The nanobody covered a largely helical surface of YxiS, a protein from Bacillota. Exposed methionine, leucine and phenylalanine side chains lay among polar residues there, bordered by an acidic loop.

Target sequence: MNDKDKIIIDNYQQNEKMMILVFAQWCVNNDLDPLEVYYKAYPHQQQNKVLEEMTEQTVAKEEADFIATETVLQALQLFGNDDLAFTVQEEAENFIKRSHK

Starting nanobody (VHH): QVQLQESGGGLVQPGGSLRLSCAASGDILEFITEGWYRQAPGHQRELVAVKVLGRITLYTESVKGRFTISRDNARKMVYLQMNSLKPEDTAVYYCNALVVIEEDGEEILQFYWGQGTQVTVSS

In silico complex, binder last:
């Protein structure tokens, strides 16, 4: 592994926490449990400690800025989390359907 | 076109302070993340301080209590106040942002990096 490849891997790893935090805060803003949504997309994955850590860093939705669902989808897709992005889209659609009751 | 420009680096004695500034220019619709990374010679680039969604601040453990990130929304500026500097803080400091821009009628997310500013802590 050369130095350039090492730098690319490090930048991806550092940005992963930020992406997970954006996802987790979007969940909180929409009254969803980030852990529940995540494991819906990845039902066979073992405990994700980074997800737990980032979920603890979220703020209450009353204190958070608005996060558009499209922003979360693009961020997840940027990091190759297409399955999680699909799950986020499903949850957003279900939220809309629930609000029409 | 989006550009990030760092300033405020320099040579300082141990225990001293510096304030880094990062100016963002260009047609930015929204900041998703913004902050500071650093890279010392022979080491990997590491997160120093990042604001996420304008509310949440992440610091690497070694700088907690000594460094403070802040933002001037009106001027699209982010600052890193570095106090109680140590020789191990010596590095090139890079501004980074994940932003929403408009390109060809579509809103897209894009990372931008500054070119870096040297911080040297030496007696």
């Amino acid at each position: 592994m050369n130095d350039k490849d090492k730098i690319i891997i490090d930048n991806y790893q550092q940005n992963e926490k930020m992406m997970i935090l954006v996802f987790a805060q979007w969940c909180v803003n929409n009254d969803l449990d980030p852990l529940e949504v995540y494991y819906k997309a990845y039902p066979h994955q073992q405990q994700n400690k980074v997800l737990e850590e980032m979920t603890e860093q979220t703020v209450a939705k009353e204190e958070a800025d608005f996060i558009a669902t499209e922003t979360v989808l693009q961020a997840l897709q940027l990091f190759g989390n297409d399955d999680l992005a699909f799950t986020v889209q499903e949850e957003a659609e279900n939220f809309i359907k629930r609000s029409h009751k | 076109q989006v550009q990030l420009q760092e300033s405020g680096g320099g040579l300082v004695q141990p225990g001293g302070s510096l304030r880094l500034s990062c100016a963002a220019s260009g047609d930015i619709l929204e900041f998703i993340t913004e902050g500071w990374y650093r890279q010392a010679p022979g080491h990997q680039r590491e997160l120093v301080a990042v604001k996420v969604l304008g509310r949440i601040t992440l610091y690497t453990e070694s700088v907690k209590g000594r460094f403070t990130i802040s933002r001037d929304n009106a001027r699209k500026m982010v600052y890193l106040q570095m106090n109680s500097l140590k020789p191990e803080d010596t590095a090139v400091y890079y501004c980074n942002a994940l932003v929403v821009i408009e390109e060809d009628g579509e809103e897209i997310l894009q990372f931008y990096w500054g070119q870096g500013t040297q911080v040297t802590v030496s007696s």

Initially, CDR2 lay against target M18, L21, Q25 and the loop around E63, CDR1 met M18 and T71, and CDR3 ran along the helix bearing Q74. Numbering is sequential along each chain and follows no antibody scheme. All structures and binding outcomes here were computed, and none was measured. Each variant was compared with its parent sequence, the best design up to that point.

The first variant, R55L/I108L/L109R, was predicted to impair binding severely. Binder R55 had hydrogen-bonded to the backbone of target E63, and binder L109 had rested on target Q74 and A75, while binder I108 only grazed the surface. No reliable pose emerged, so the lost hydrogen bond and the charge at a packing position remained only possible causes.

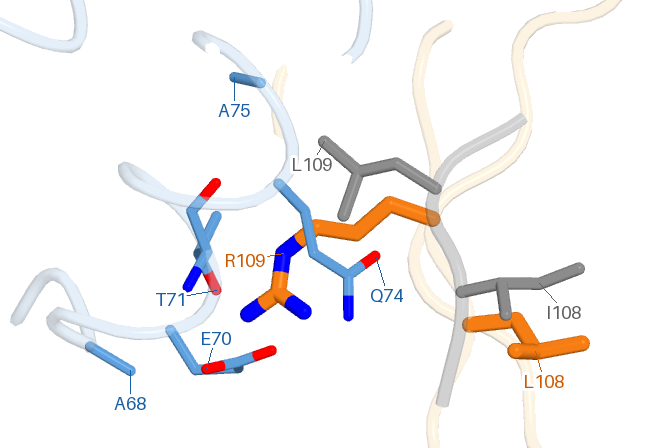
L109R and I108L overlaid on the parent pose near target T71, Q74 and A75, with old side chains gray, new ones orange and target residues blue. The close-ups each come from a single predicted structure, whose polar contacts are dashed; the discussion ignores those that don't recur across predictions.

V52S and I56N in CDR2 were also predicted to impair binding greatly. Both original side chains had touched target L21, and binder I56 also reached target Q25 and V59. The variant could not be placed with confidence; small polar groups were probably poor partners for the exposed leucine.

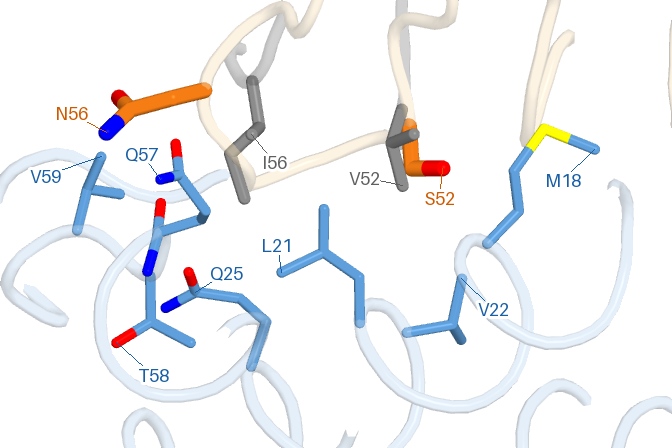
V52S and I56N overlaid on the parent pose beside target L21, Q25 and V59.

Pairing L58Y with L109F caused a large predicted impairment. The binder leucines had fitted against target L21 and Q57, and target Q74 and A75, respectively. Aromatic rings may have been too bulky for one or both sites, although the modelled complex was too uncertain to show this.

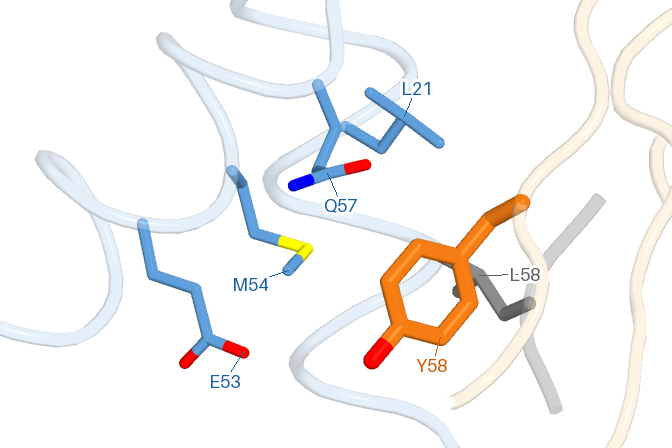
L58Y with target L21, E53, M54 and Q57.

E106R and I108V in CDR3 were predicted to improve binding, and both entered the parent sequence. Binder position 106 had no stable contact before or after, and position 108 still only brushed target Q74. The contacts did not explain the gain, though the charge reversal might have suited this acidic target.

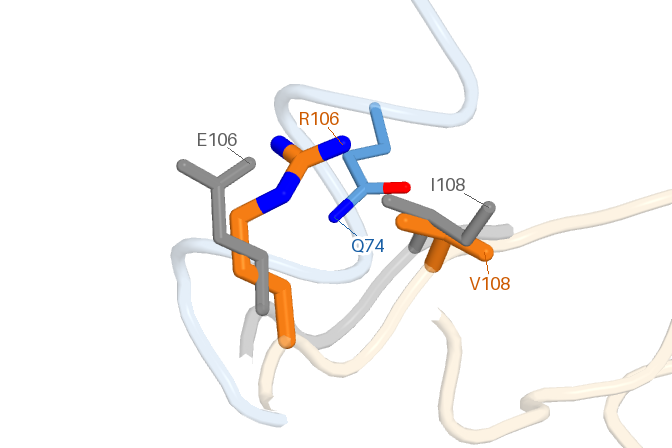
E106R and I108V with target Q74.

With E30Q and R55K, predicted binding improved markedly, and both were carried forward. Binder Q30 formed a hydrogen bond to the backbone of target F66, where glutamate had made no lasting contact. Binder K55 gave up the arginine's hydrogen bond but lay against target V59 and E63, and binder I32 gained contact with target I67. A neutral amide, able to donate hydrogen bonds, plausibly suited the acidic loop better than a carboxylate, but neither substitution was tested alone.

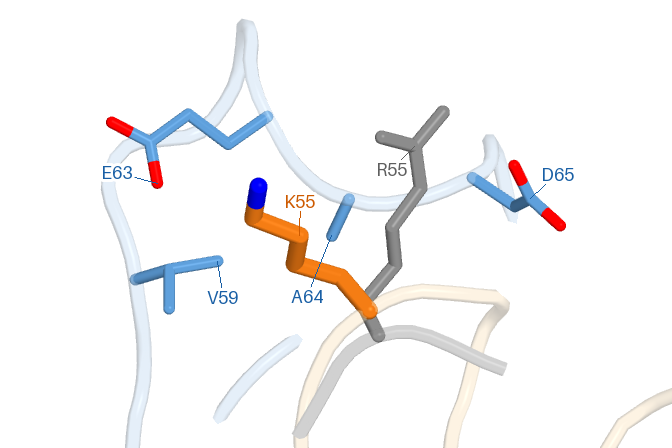
R55K beside target V59, E63, A64 and D65.

The combination T33N/I56T/L109V was predicted to impair binding. Binder N33 only skimmed target M18, against which threonine had packed. Binder T56 kept target L21 and Q57 and added a hydrogen bond to the latter's backbone, but lost target V59. Binder V109 retained the leucine's partners. Reduced nonpolar contact may have outweighed both the new bond and the packing gained by binder L58 and L98.

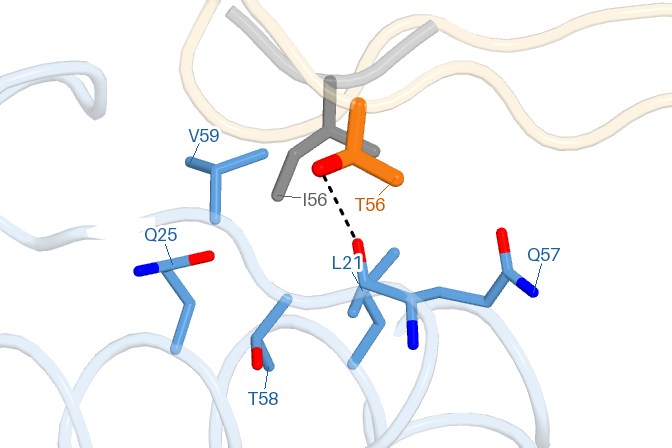
I56T among target L21, Q25, Q57 and V59.

L53H together with I56N impaired predicted binding sharply. Binder L53 had lain against target Q25 and I67, with a main-chain hydrogen bond to target D65, and binder I56 had covered target L21, Q57 and V59. As with the earlier polar pair in CDR2, no dependable pose resulted, suggesting that this loop relied on hydrophobic side chains.

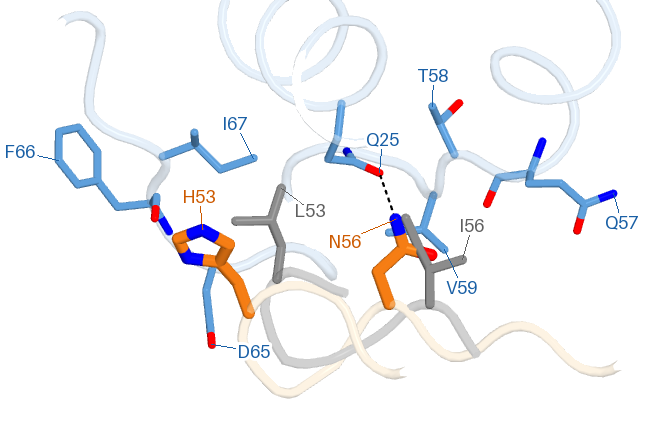
L53H and I56N with target Q25, Q57, V59, D65 and I67.

For Q30W/K55L/L109N, the prediction was a severe impairment of binding. The substitutions removed the amide that bonded to target F66, the lysine beside target V59 and E63, and the leucine on target T71, Q74 and A75. The new contacts could not be established, and any of these changes could have been responsible.

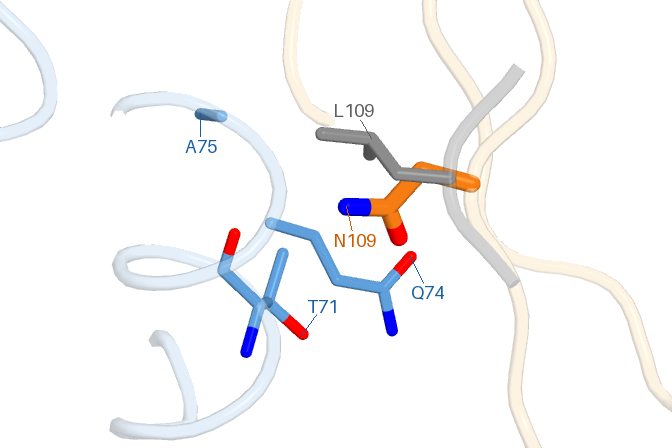
L109N overlaid on the parent pose near target T71, Q74 and A75.

T33I, G54S and F111D were together predicted to improve binding and became part of the parent sequence. Binder I33 reached target V22 and F79 as well as M18, consistent with a larger aliphatic group filling a hydrophobic patch. Binder S54, like the glycine, hardly met target D65, while binder D111 lost the phenylalanine's contacts with target L78 and F79. In the framework, H43 gained target K4 and I7, and the binder R45 backbone bonded to target N11. These gains apparently offset the losses, including some at binder I32 and Y37, but no single substitution could be credited.

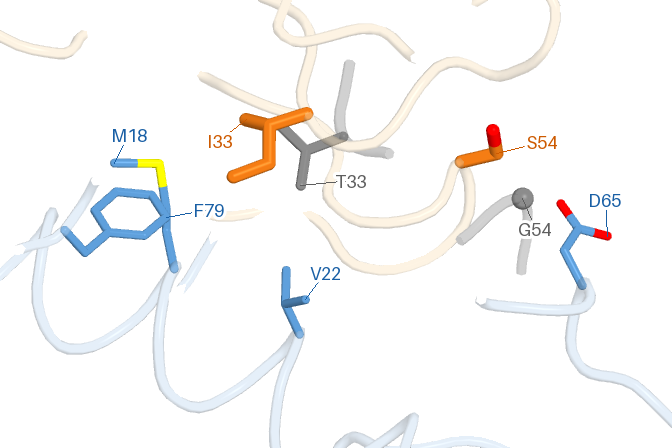
T33I and G54S with target M18, V22, D65 and F79.

The reversions Q30E and K55R were predicted to impair binding strongly. Binder E30 lost the hydrogen bond to target F66. Binder R55 kept the salt bridge that lysine now made with target D65 and regained the bond to target E63, but left target V59. This supported the Q30/K55 pair in a second background, again without separating their contributions.

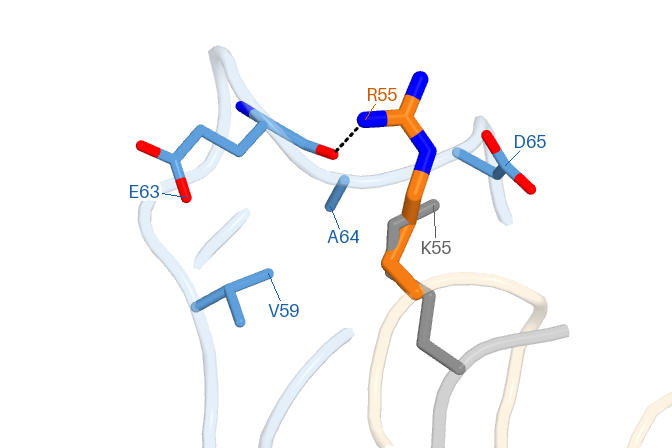
K55R beside target V59, E63, A64 and D65.

A large predicted impairment followed S54V/I56M/L58G. Binder V54 gained packing and a backbone hydrogen bond with target D65, but binder M56 kept only target L21, losing Q57. Glycine at binder position 58 left no side chain to cover target K17 and L21. Thinner packing along this helix was a likely cost.

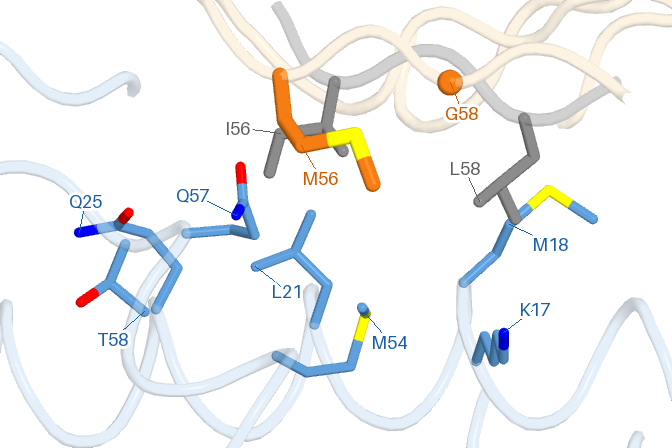
I56M and L58G with target K17, M18, L21 and Q57.

In CDR3, L98Y/V108Y/L109V was predicted to impair binding substantially. Binder Y98 added target F79 to the existing L78 contact, binder Y108 stayed peripheral, and binder V109 exchanged target A75 for T71. These local changes did little to explain the result, although framework H43 and E46 both lost contact with target I7, perhaps reflecting a shifted pose.

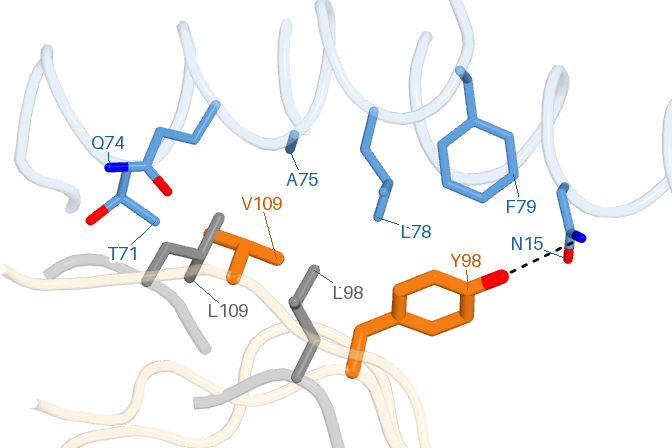
L98Y and L109V with target T71, Q74, A75, L78 and F79.

Predicted binding was greatly impaired by I33E with V52I. Binder E33 retained target M18 but lost V22 and F79, whereas binder I52 added target M18 to its L21 contact. Framework contacts with target K4 and I7 also disappeared. A carboxylate probably suited this hydrophobic patch poorly, in line with the earlier asparagine and isoleucine variants.

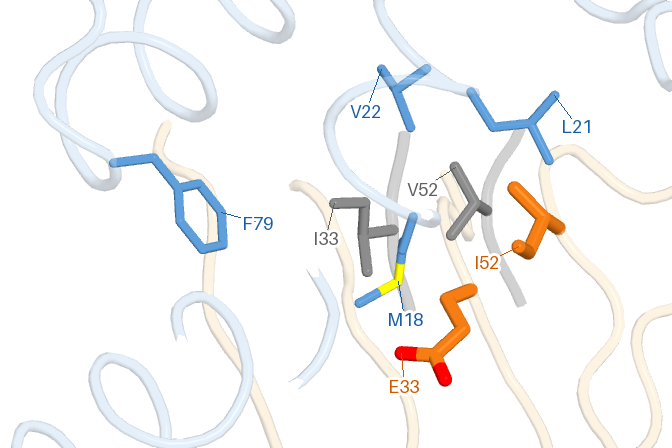
I33E and V52I among target M18, L21, V22 and F79.

The I56F/L109R variant was predicted to impair binding heavily. It put a rigid ring where isoleucine had met target L21 and Q57, and a long charged chain where leucine had met target Q74 and A75. A mismatch of shape or polarity was plausible, but there was no trustworthy pose to examine.

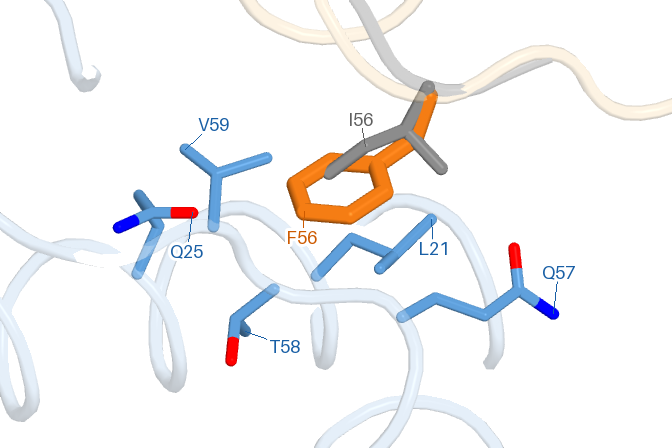
I56F overlaid on the parent pose near target L21, Q25, Q57 and V59.

Introducing Q30W and L53F produced a pronounced impairment in predicted binding. Binder W30 made only glancing contact with target F66 and lacked the glutamine's hydrogen bond. Binder F53 kept target Q25 and I67 and added V22, while binder L58 lost target K17 and binder T60 lost its bond to target D10. The added aromatic surface seemed not to compensate.

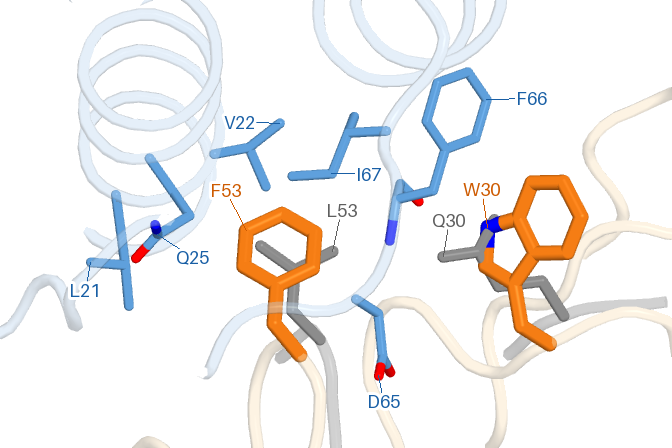
Q30W and L53F with target V22, Q25, F66 and I67.

I32Q, V50F and K55H were jointly predicted to impair binding by a wide margin. In the parent, binder I32 had contacted target T71, binder V50 had met target M18, and binder K55 had paired with target D65. The shorter, mostly neutral histidine would be expected to weaken that salt bridge, but the variant's placement was too uncertain to assign a cause.

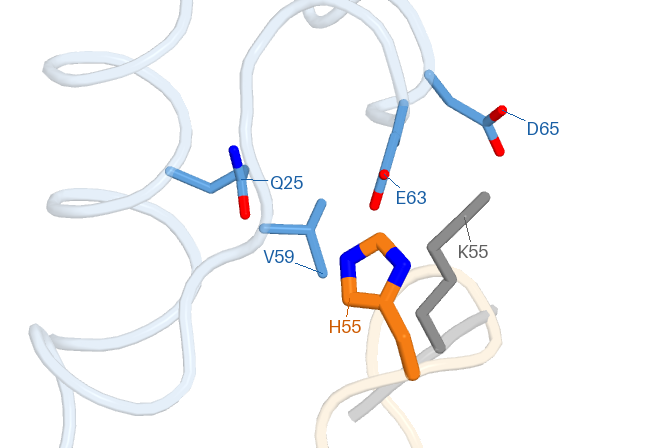
K55H overlaid on the parent pose beside target V59, E63 and D65.

L98I/E107L/L109V was predicted to impair binding. Binder residue 98 moved from target L78 to F79, which binder I33 no longer reached, and some framework contacts with target K4 and I7 were lost. Binder L107 and V109 both kept their hydrogen bonds to target Q74, as these came from the main chain. The cost may therefore have lain in rearranged packing.

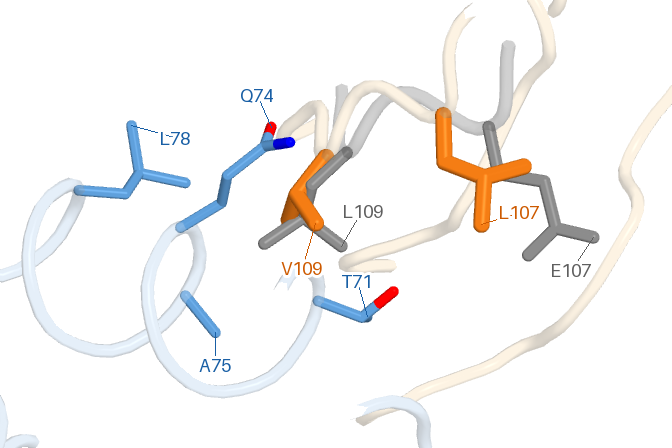
E107L and L109V with target T71, Q74, A75 and L78.

The best design overall carried E30Q, T33I, G54S, R55K, E106R, I108V and F111D. Together these were predicted to improve binding greatly over the starting nanobody, and the interface was modelled with confidence.

Final sequence: QVQLQESGGGLVQPGGSLRLSCAASGDILQFIIEGWYRQAPGHQRELVAVKVLSKITLYTESVKGRFTISRDNARKMVYLQMNSLKPEDTAVYYCNALVVIEEDGREVLQDYWGQGTQVTVSS

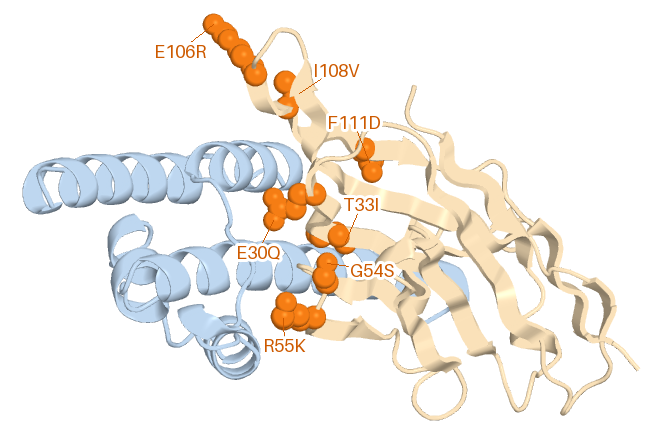
The final complex, with the target pale blue, the binder pale orange and side chains that differ from the start as orange spheres.

The predictions favored a binder that covered the target's hydrophobic center with medium-sized aliphatic side chains. Binder I33 lay on target M18, V22 and F79, binder V50 on target M18, binder V52, I56 and L58 around target L21, and binder L53 on target Q25 and I67. At the acidic loop, the preferred pair was binder Q30, bonding to the target F66 backbone, and binder K55, pairing with target D65. In CDR3, leucines at 98 and 109 covered target L78 and A75, while the binder backbone at 107 and 109 held target Q74. The framework added contacts around target I7, and an aromatic residue at binder position 111 was dispensable in the final context.

The predictions disfavored variants that made the aliphatic positions polar or charged, shortened them or enlarged them to aromatic rings, as well as those that disturbed the Q30/K55 pair. Because every variant combined substitutions, these preferences were firmer for groups of positions than for any single residue.